A glutamate on a surface loop marked the site studied on ATP-dependent RNA helicase DHX8-like isoform X1 from Hydra vulgaris. Beside it lay a hydrophobic patch formed by helix and loop residues, bordered by an aspartate.

Target sequence, possibly a single domain: MEELRQLEFLSLLSKVCTELENHLKINDKTLAEFIIMLASKSKTVKGFKSQLYKNGAEFPDSLILNLHRLTKHLHPVCPSKREVSVLY

Starting binder, a 124-residue nanobody (VHH): QVQLVESGGGLVQAGDSLRLACAASGITSSINIMGWFRQAPGKEREYIARIRWSDGSTYYADSVKGRYTISRDNAKNTAYLQMNSLKPEDTANYYCAASSTGFLFTFLRRLAYWGQGTQVTVSS

Structure prediction before any mutation:
Amino acid sequence: MEELRQLEFLSLLSKVCTELENHLKINDKTLAEFIIMLASKSKTVKGFKSQLYKNGAEFPDSLILNLHRLTKHLHPVCPSKREVSVLY
Amino acid sequence: QVQLVESGGGLVQAGDSLRLACAASGITSSINIMGWFRQAPGKEREYIARIRWSDGSTYYADSVKGRYTISRDNAKNTAYLQMNSLKPEDTANYYCAASSTGFLFTFLRRLAYWGQGTQVTVSS
Repeated sequence: MEELRQLEFLSLLSKVCTELENHLKINDKTLAEFIIMLASKSKTVKGFKSQLYKNGAEFPDSLILNLHRLTKHLHPVCPSKREVSVLY
Repeated sequence: QVQLVESGGGLVQAGDSLRLACAASGITSSINIMGWFRQAPGKEREYIARIRWSDGSTYYADSVKGRYTISRDNAKNTAYLQMNSLKPEDTANYYCAASSTGFLFTFLRRLAYWGQGTQVTVSS
């Protein structure tokens, strides 16, 4: 069900927002969405860190590890690719 | 509110140097990071350098490390980008950015203030 997968994504988004607020005092949904997208495309923590830094997100290593762990345990499928596949 | 004005762009030859300036005005007391981005036609905006206002610590992207130096003048609320050994691939519109969050995100422009950009063209 597409609704269950959307609920899983919203749960991940909420947890990422909480991590960002706790570590950086930044509460921004778009930032959290982008981080989840980068994490989903990165095979390793090192790759994830490199992509974050290229985008100006020079986060502490402890935050990077927490974000990576969250996205791998709650690993949702990318919503935009699913939307494209249902166009027909 | 904060306004950023870039200057110093232009046309130079490969191997030349150029110095960009970004002057901040308005309510600047909360600004804690300033930096530079660049964007060539048809490419994504690239985060290239930043300086933290409080302690002067710097970051450079690998593409410019060793060739570019960012610095500041606190009295003038101005950041400078010294660009040495310029290459044709450095051709881009260069944007100054400033923020109070401690970060300059390429993808989340509303958390930062941005200049209008200054064009740098490096001919071979």

All structures and binding outcomes were computational predictions, not measurements. Residues were numbered sequentially along each chain, without an antibody numbering scheme.

In the starting model, the binder's CDR3 laid F103, F105, F107 and L108 across the patch, which included target L24, I26, L31, F34 and F59. Binder R50 and R110 formed salt bridges with target E58 and D28, respectively, and framework Y47 also hydrogen-bonded to target E58. Each mutant was built on and compared with the reference, the best design up to that point.

## Mutant 1: R110A

With R110A in place, the reference was predicted to remain the better binder. In CDR3, R110 had paired with target D28 and hydrogen-bonded to target T30, whereas alanine made no stable contact. Removing the positive charge beside the aspartate probably accounted for the decline.

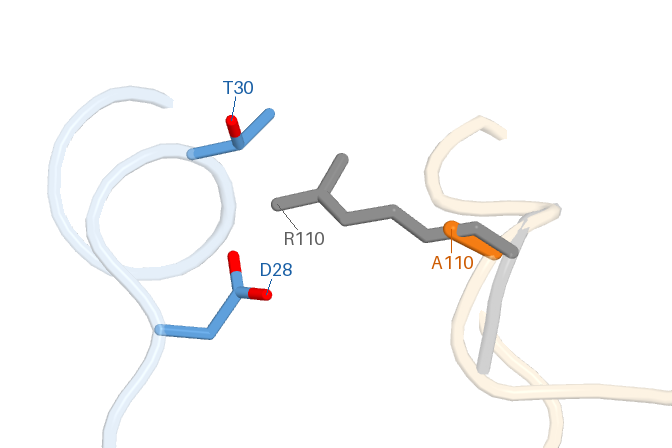
R110A near target D28 and T30, with the old side chain in gray, the new one in orange and target residues in blue. Throughout, dashed lines are the polar contacts of just the one model drawn; only those that persist from model to model count as bonds in the text.

## Mutant 2: L108Y

The binder bearing L108Y was predicted to hold the target less well than the reference. The CDR3 leucine had rested against target T30 and L31. Tyrosine kept T30 and hydrogen-bonded to target D28 but left L31, suggesting that a new polar contact did not compensate for a bulky ring's poorer fit.

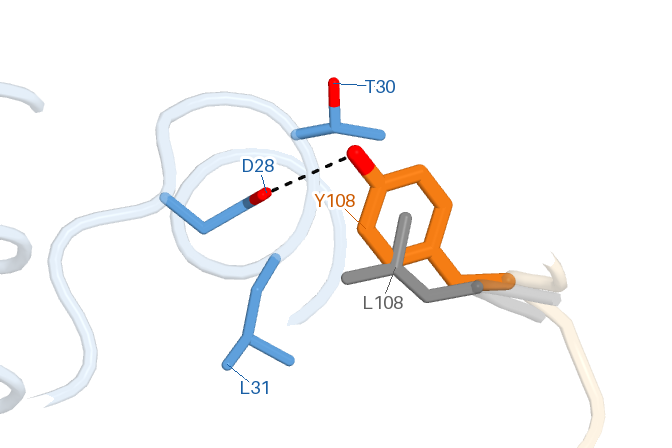
L108Y beside target D28, T30 and L31.

## Mutant 3: R50H

Under R50H, the modelled interaction was strongly disfavoured. The CDR2 arginine had formed a salt bridge with target E58, and the mutant could not be placed reliably on the target. Histidine, shorter and mostly uncharged at neutral pH, was probably unable to sustain that pairing.

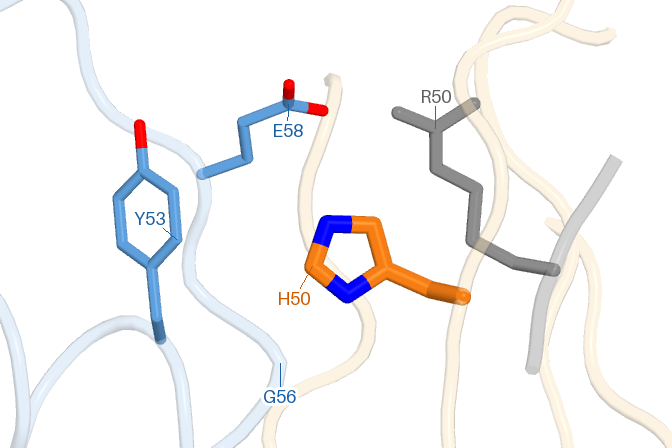
R50H with target Y53, G56 and E58.

## Mutant 4: Y59F/L108V

For Y59F/L108V, predicted affinity went up, and this mutant became the reference. Binder residue 59, in CDR2, still lay against target E58 without its hydroxyl. The smaller V108 retained target T30 and L31, while binder L111 gained contact with target D28. Less bulk at 108 may have let CDR3 settle better, although this comparison did not separate the two changes.

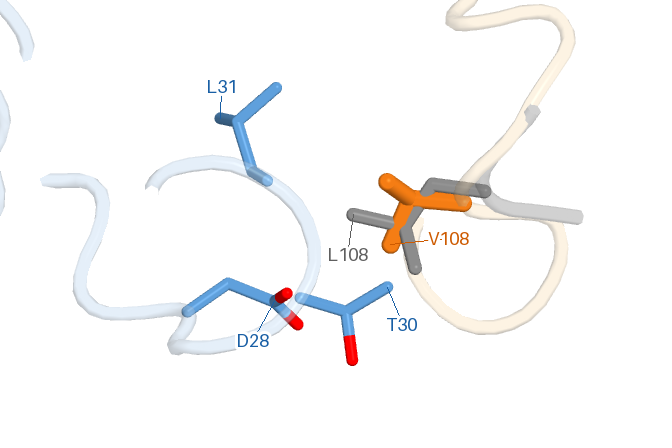
The L108V change beside target D28, T30 and L31.

## Mutant 5: F105L/V108L

On evaluation, F105L/V108L was predicted to bind far more weakly than the reference. Binder F105 had spanned target I26, L31, G56, A57 and F59, but leucine fell short of I26 and F59. The restored L108 touched target D28, which binder L111 no longer did. Poorer filling of the patch, renewed bulk at 108, or both could have been responsible.

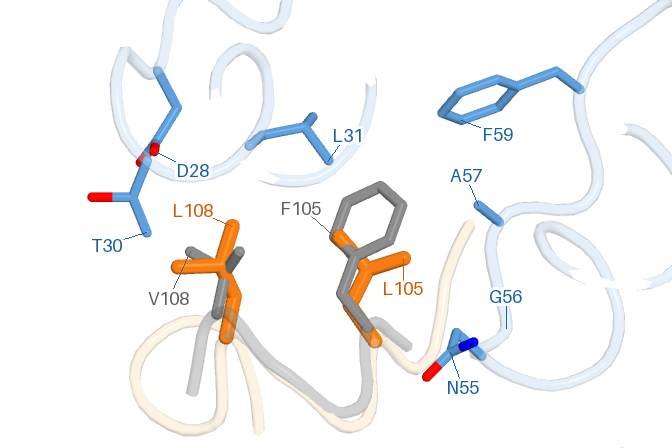
F105L/V108L among target D28, T30, L31, G56, A57 and F59.

## Mutant 6: F103R/F107I

F103R/F107I looked like a much worse binder than the reference in the model. Binder F103 had contacted target L24, I26, E58 and F59; arginine kept L24 and hydrogen-bonded to the E58 backbone. Isoleucine at 107 retained target F34 but lost L31 and N55.

Binder F105, R110 and L111 also shed contacts, while framework R45 and Y47 gained them with target Y88 and E58, respectively. Reduced aromatic coverage of the patch was a plausible cause, though neither change was isolated.

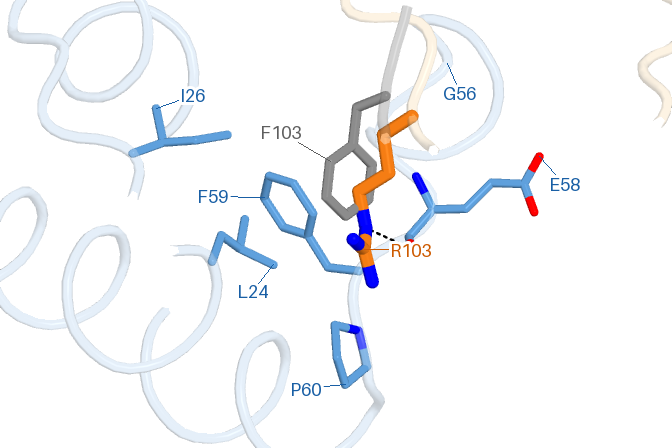
The F103R change with target L24, I26, E58 and F59.

## Mutant 7: V108A

With V108A in place, the reference was predicted to be outperformed. Alanine kept contact with target L31 but not T30, and binder R110 lost its hydrogen bond to T30. Added contacts therefore did not explain the gain; a small side chain may simply have fitted more easily against this helix. The mutant, carrying binder F59 and A108, became the reference.

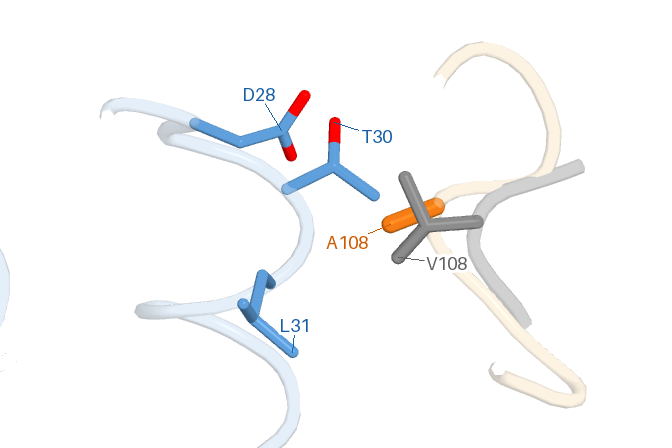
V108A beside target D28, T30 and L31.

## Mutant 8: F105W

The binder bearing F105W was predicted to hold the target far less well than the reference. Despite its larger ring system, tryptophan retained only target L31 and A57, losing I26, G56 and F59. Binder T101 and A108 also parted from target I26 and L31, respectively. The space that accommodated phenylalanine appeared unsuited to a bulkier aromatic group.

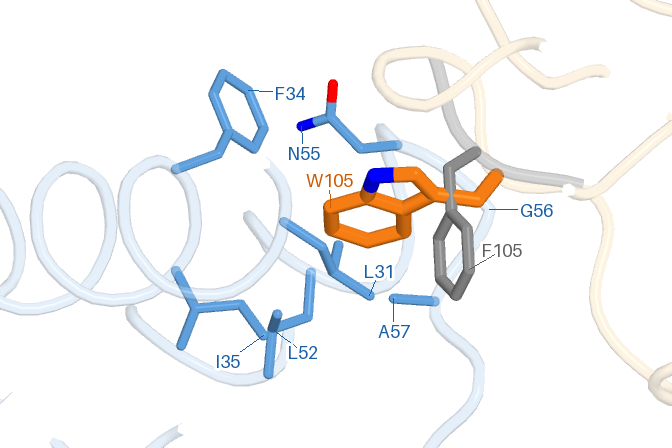
F105W among target L31, F34, N55, G56 and A57.

## Mutant 9: L104P/F105W

Under L104P/F105W, the computed interaction was strongly disfavoured, and no reliable binding arrangement emerged. Binder L104 had only grazed target N55 and G56, but proline could have distorted the backbone between the aromatic residues at 103 and 105. Because F105W alone had already been very costly, the effect of proline remained unresolved.

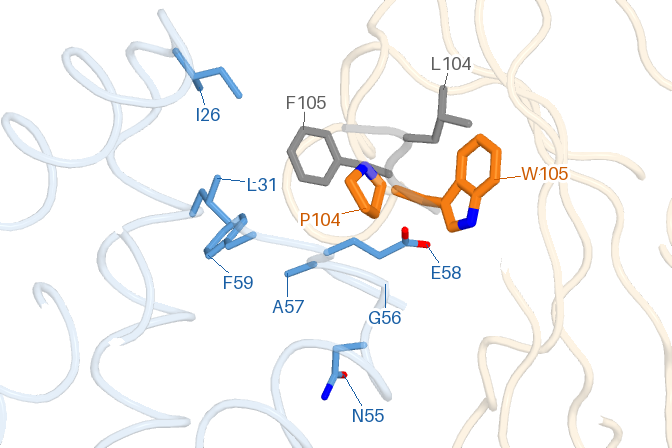
L104P/F105W with target I26, L31 and N55 through F59.

## Mutant 10: R50K/F103L

For R50K/F103L, predicted affinity fell sharply, and the complex was too uncertain for new contacts to be assigned. Lysine preserved the positive charge but lacked the guanidinium group that had paired with target E58. Leucine remained hydrophobic but lacked the ring that had covered target L24, I26 and F59. Either loss could have mattered.

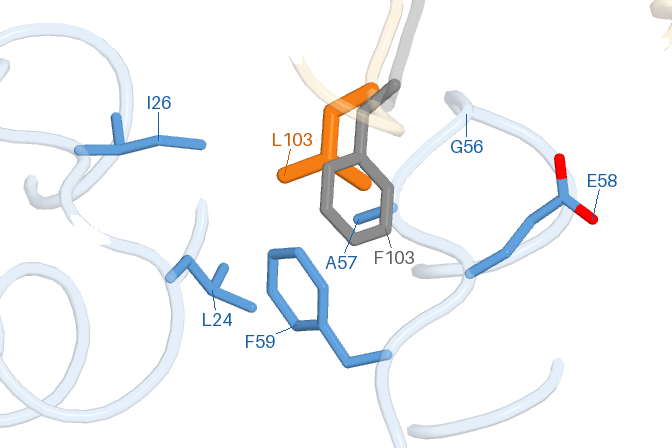
The F103L change, superimposed on the reference pose, near target L24, I26, E58 and F59.

## Mutant 11: R50N/T106S

On evaluation, R50N/T106S was predicted to bind far more weakly than the reference. Asparagine reduced the salt bridge with target E58 to a hydrogen bond, although binder R52 formed a replacement bridge. In CDR3, serine kept threonine's backbone hydrogen bond with target N55 and added further bonds to that residue. The contacts alone did not explain so large a decline, but loss of R50 was a likely contributor, given the other mutants at that position.

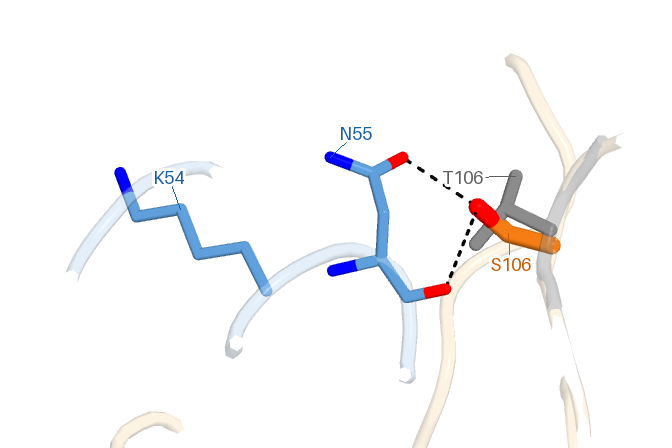
The T106S change beside target K54 and N55.

## Mutant 12: L111N

L111N looked like a much worse binder than the reference in the model. The CDR3 leucine had leaned on target D28, whereas asparagine found no lasting partner. The salt bridge from binder R110 to D28 also disappeared, as did the contact between binder A108 and target L31. Leucine may thus have held this stretch of the loop in position.

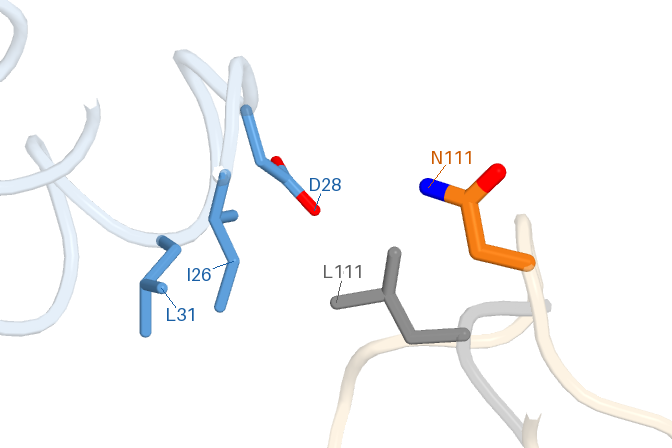
L111N near target I26, D28 and L31.

## Mutant 13: F103Y/L111I

With F103Y/L111I in place, the reference was predicted to remain the better binder by a wide margin. Tyrosine kept target L24, E58 and F59 but lost I26, and isoleucine still touched target D28. These modest differences did not fully explain the outcome. A hydroxyl in hydrophobic surroundings or branching nearer the backbone at 111 might have been costly.

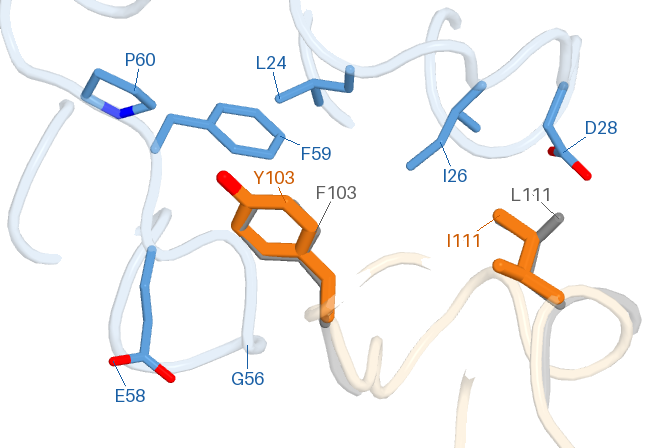
F103Y/L111I with target L24, I26, D28, E58 and F59.

## Mutant 14: F59L/L104E

The binder bearing F59L/L104E was predicted to hold the target far less well than the reference, and its placement was uncertain. In the reference, binder F59 lay against target Y53 and E58, while binder L104 only brushed the surface. A glutamate at 104 might have been repelled by target E58, but loss of the CDR2 ring was also a possible cause.

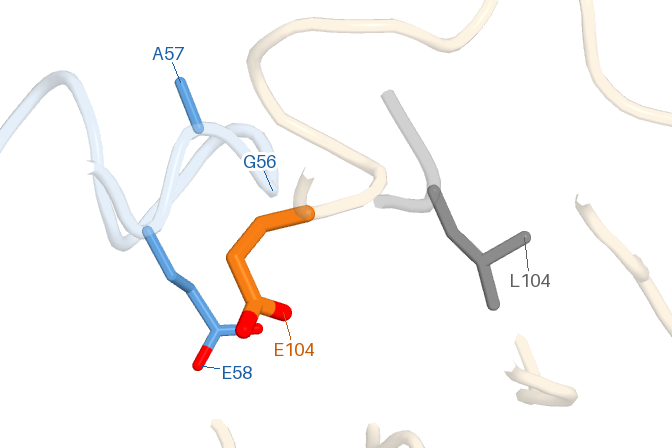
The L104E change, superimposed on the reference pose, near target G56, A57 and E58.

## Mutant 15: A108L

Under A108L, the modelled interaction was strongly disfavoured. Leucine reached target T30 as well as L31, but binder L111 lost target D28, as it had when leucine returned in mutant 5. This isolated reversal supported the inference that bulk at 108 interfered with the seating of neighbouring CDR3 residues.

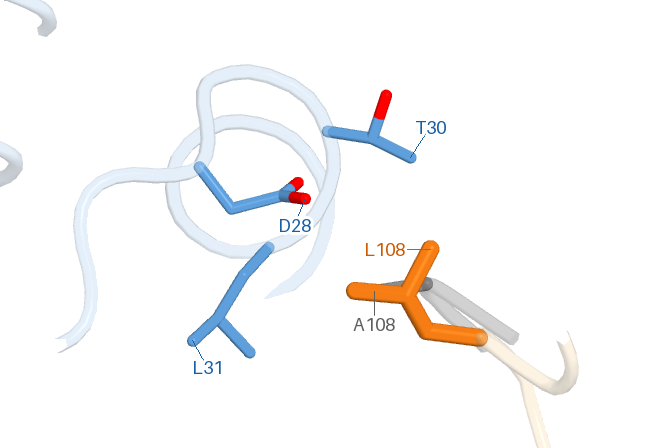
A108L beside target D28, T30 and L31.

## Mutant 16: L104Q/R110Y

For L104Q/R110Y, predicted affinity dropped steeply, and no dependable model of the complex was obtained. Binder R110 had bridged to target D28 and hydrogen-bonded to the backbone of target N27. Neutral tyrosine could not reproduce the charge pairing, which probably contributed, although a cost from the polar glutamine at 104 could not be excluded.

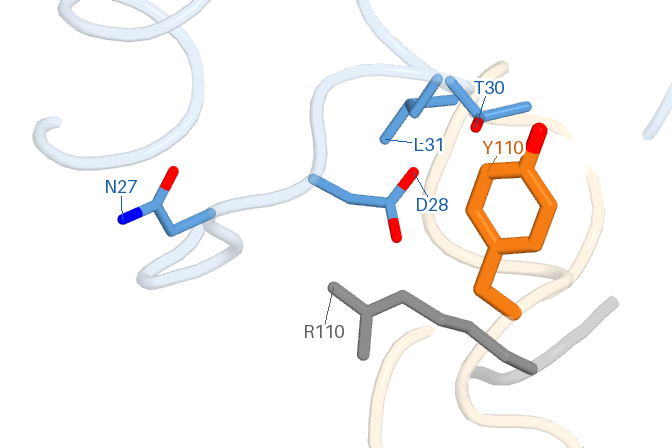
The R110Y change, superimposed on the reference pose, near target N27, D28, T30 and L31.

## Mutant 17: F103L/T106I

On evaluation, F103L/T106I was predicted to bind far more weakly than the reference. Leucine at 103 lost target I26, while isoleucine at 106 preserved the backbone hydrogen bond with target N55. Binder F105 and A108 lost target G56 and L31, respectively, and framework Y47 gained contacts with target K54 and E58. The pattern suggested a less favourable seating of CDR3, attributable to either change or both.

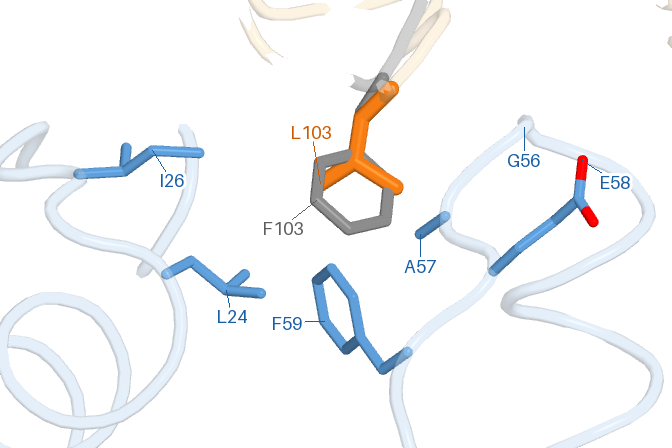
The F103L change with target L24, I26, E58 and F59.

## Mutant 18: R110G

R110G looked like a worse binder than the reference in the model. Glycine kept neither the salt bridge with target D28 nor the hydrogen bond to the target N27 backbone, and binder A108 parted from target L31. As with R110A, the missing charge pair was the simplest explanation.

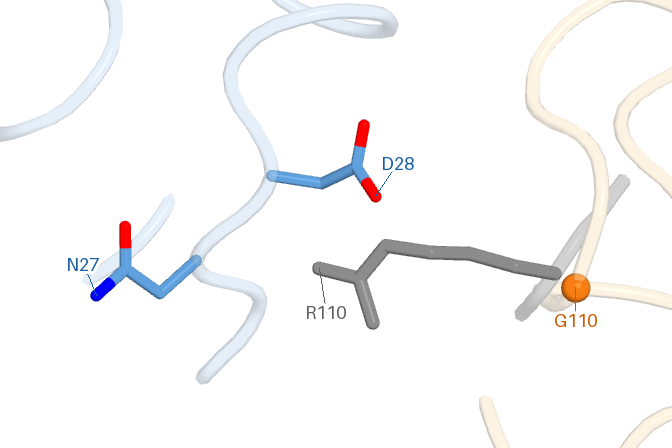
R110G beside target N27 and D28.

## Final design and target preferences

The best design overall was mutant 7, which differed from the start by Y59F/L108A. It was predicted to bind better than the starting nanobody, and its interface was modelled with confidence.

Final sequence: QVQLVESGGGLVQAGDSLRLACAASGITSSINIMGWFRQAPGKEREYIARIRWSDGSTFYADSVKGRYTISRDNAKNTAYLQMNSLKPEDTANYYCAASSTGFLFTFARRLAYWGQGTQVTVSS

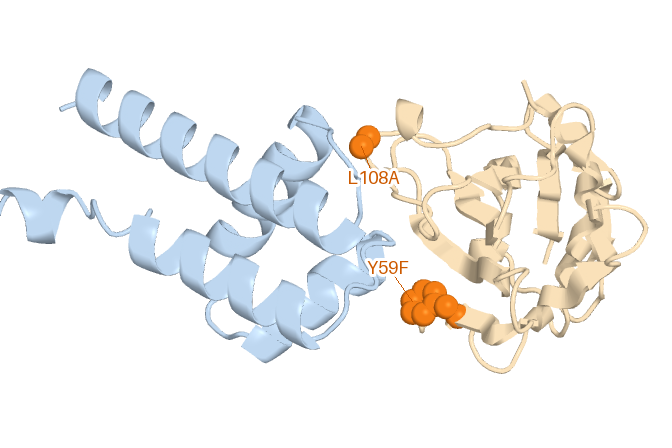
The final complex, with the target in pale blue, the binder in pale orange and the side chains changed by Y59F/L108A as orange spheres.

The predictions favoured a binder with an aromatic centre flanked by arginines. Binder F103 and F105 covered the patch around target L24, I26, L31 and F59, while binder F107 reached target F34. The case for phenylalanine was clearest at 105, since 103 and 107 were altered only in double mutants. Arginine was preferred at 50, opposite target E58, and at 110, opposite target D28, with single replacements costing more at 50.

Around this core, the models favoured a small side chain at binder position 108, with alanine the best of those tried, and leucine at 111. Binder T106 supplied a backbone hydrogen bond to target N55, though its side-chain preference, like that of binder L104, was not isolated. Phenylalanine at binder position 59 was carried forward without separate evidence of benefit.

The predictions argued against bulk at 108, tryptophan at 105, polar asparagine at 111 and removal of either arginine. Even conservative replacements of the CDR3 phenylalanines appeared only in mutants that fared far worse, and extra contacts were no guarantee of stronger predicted binding.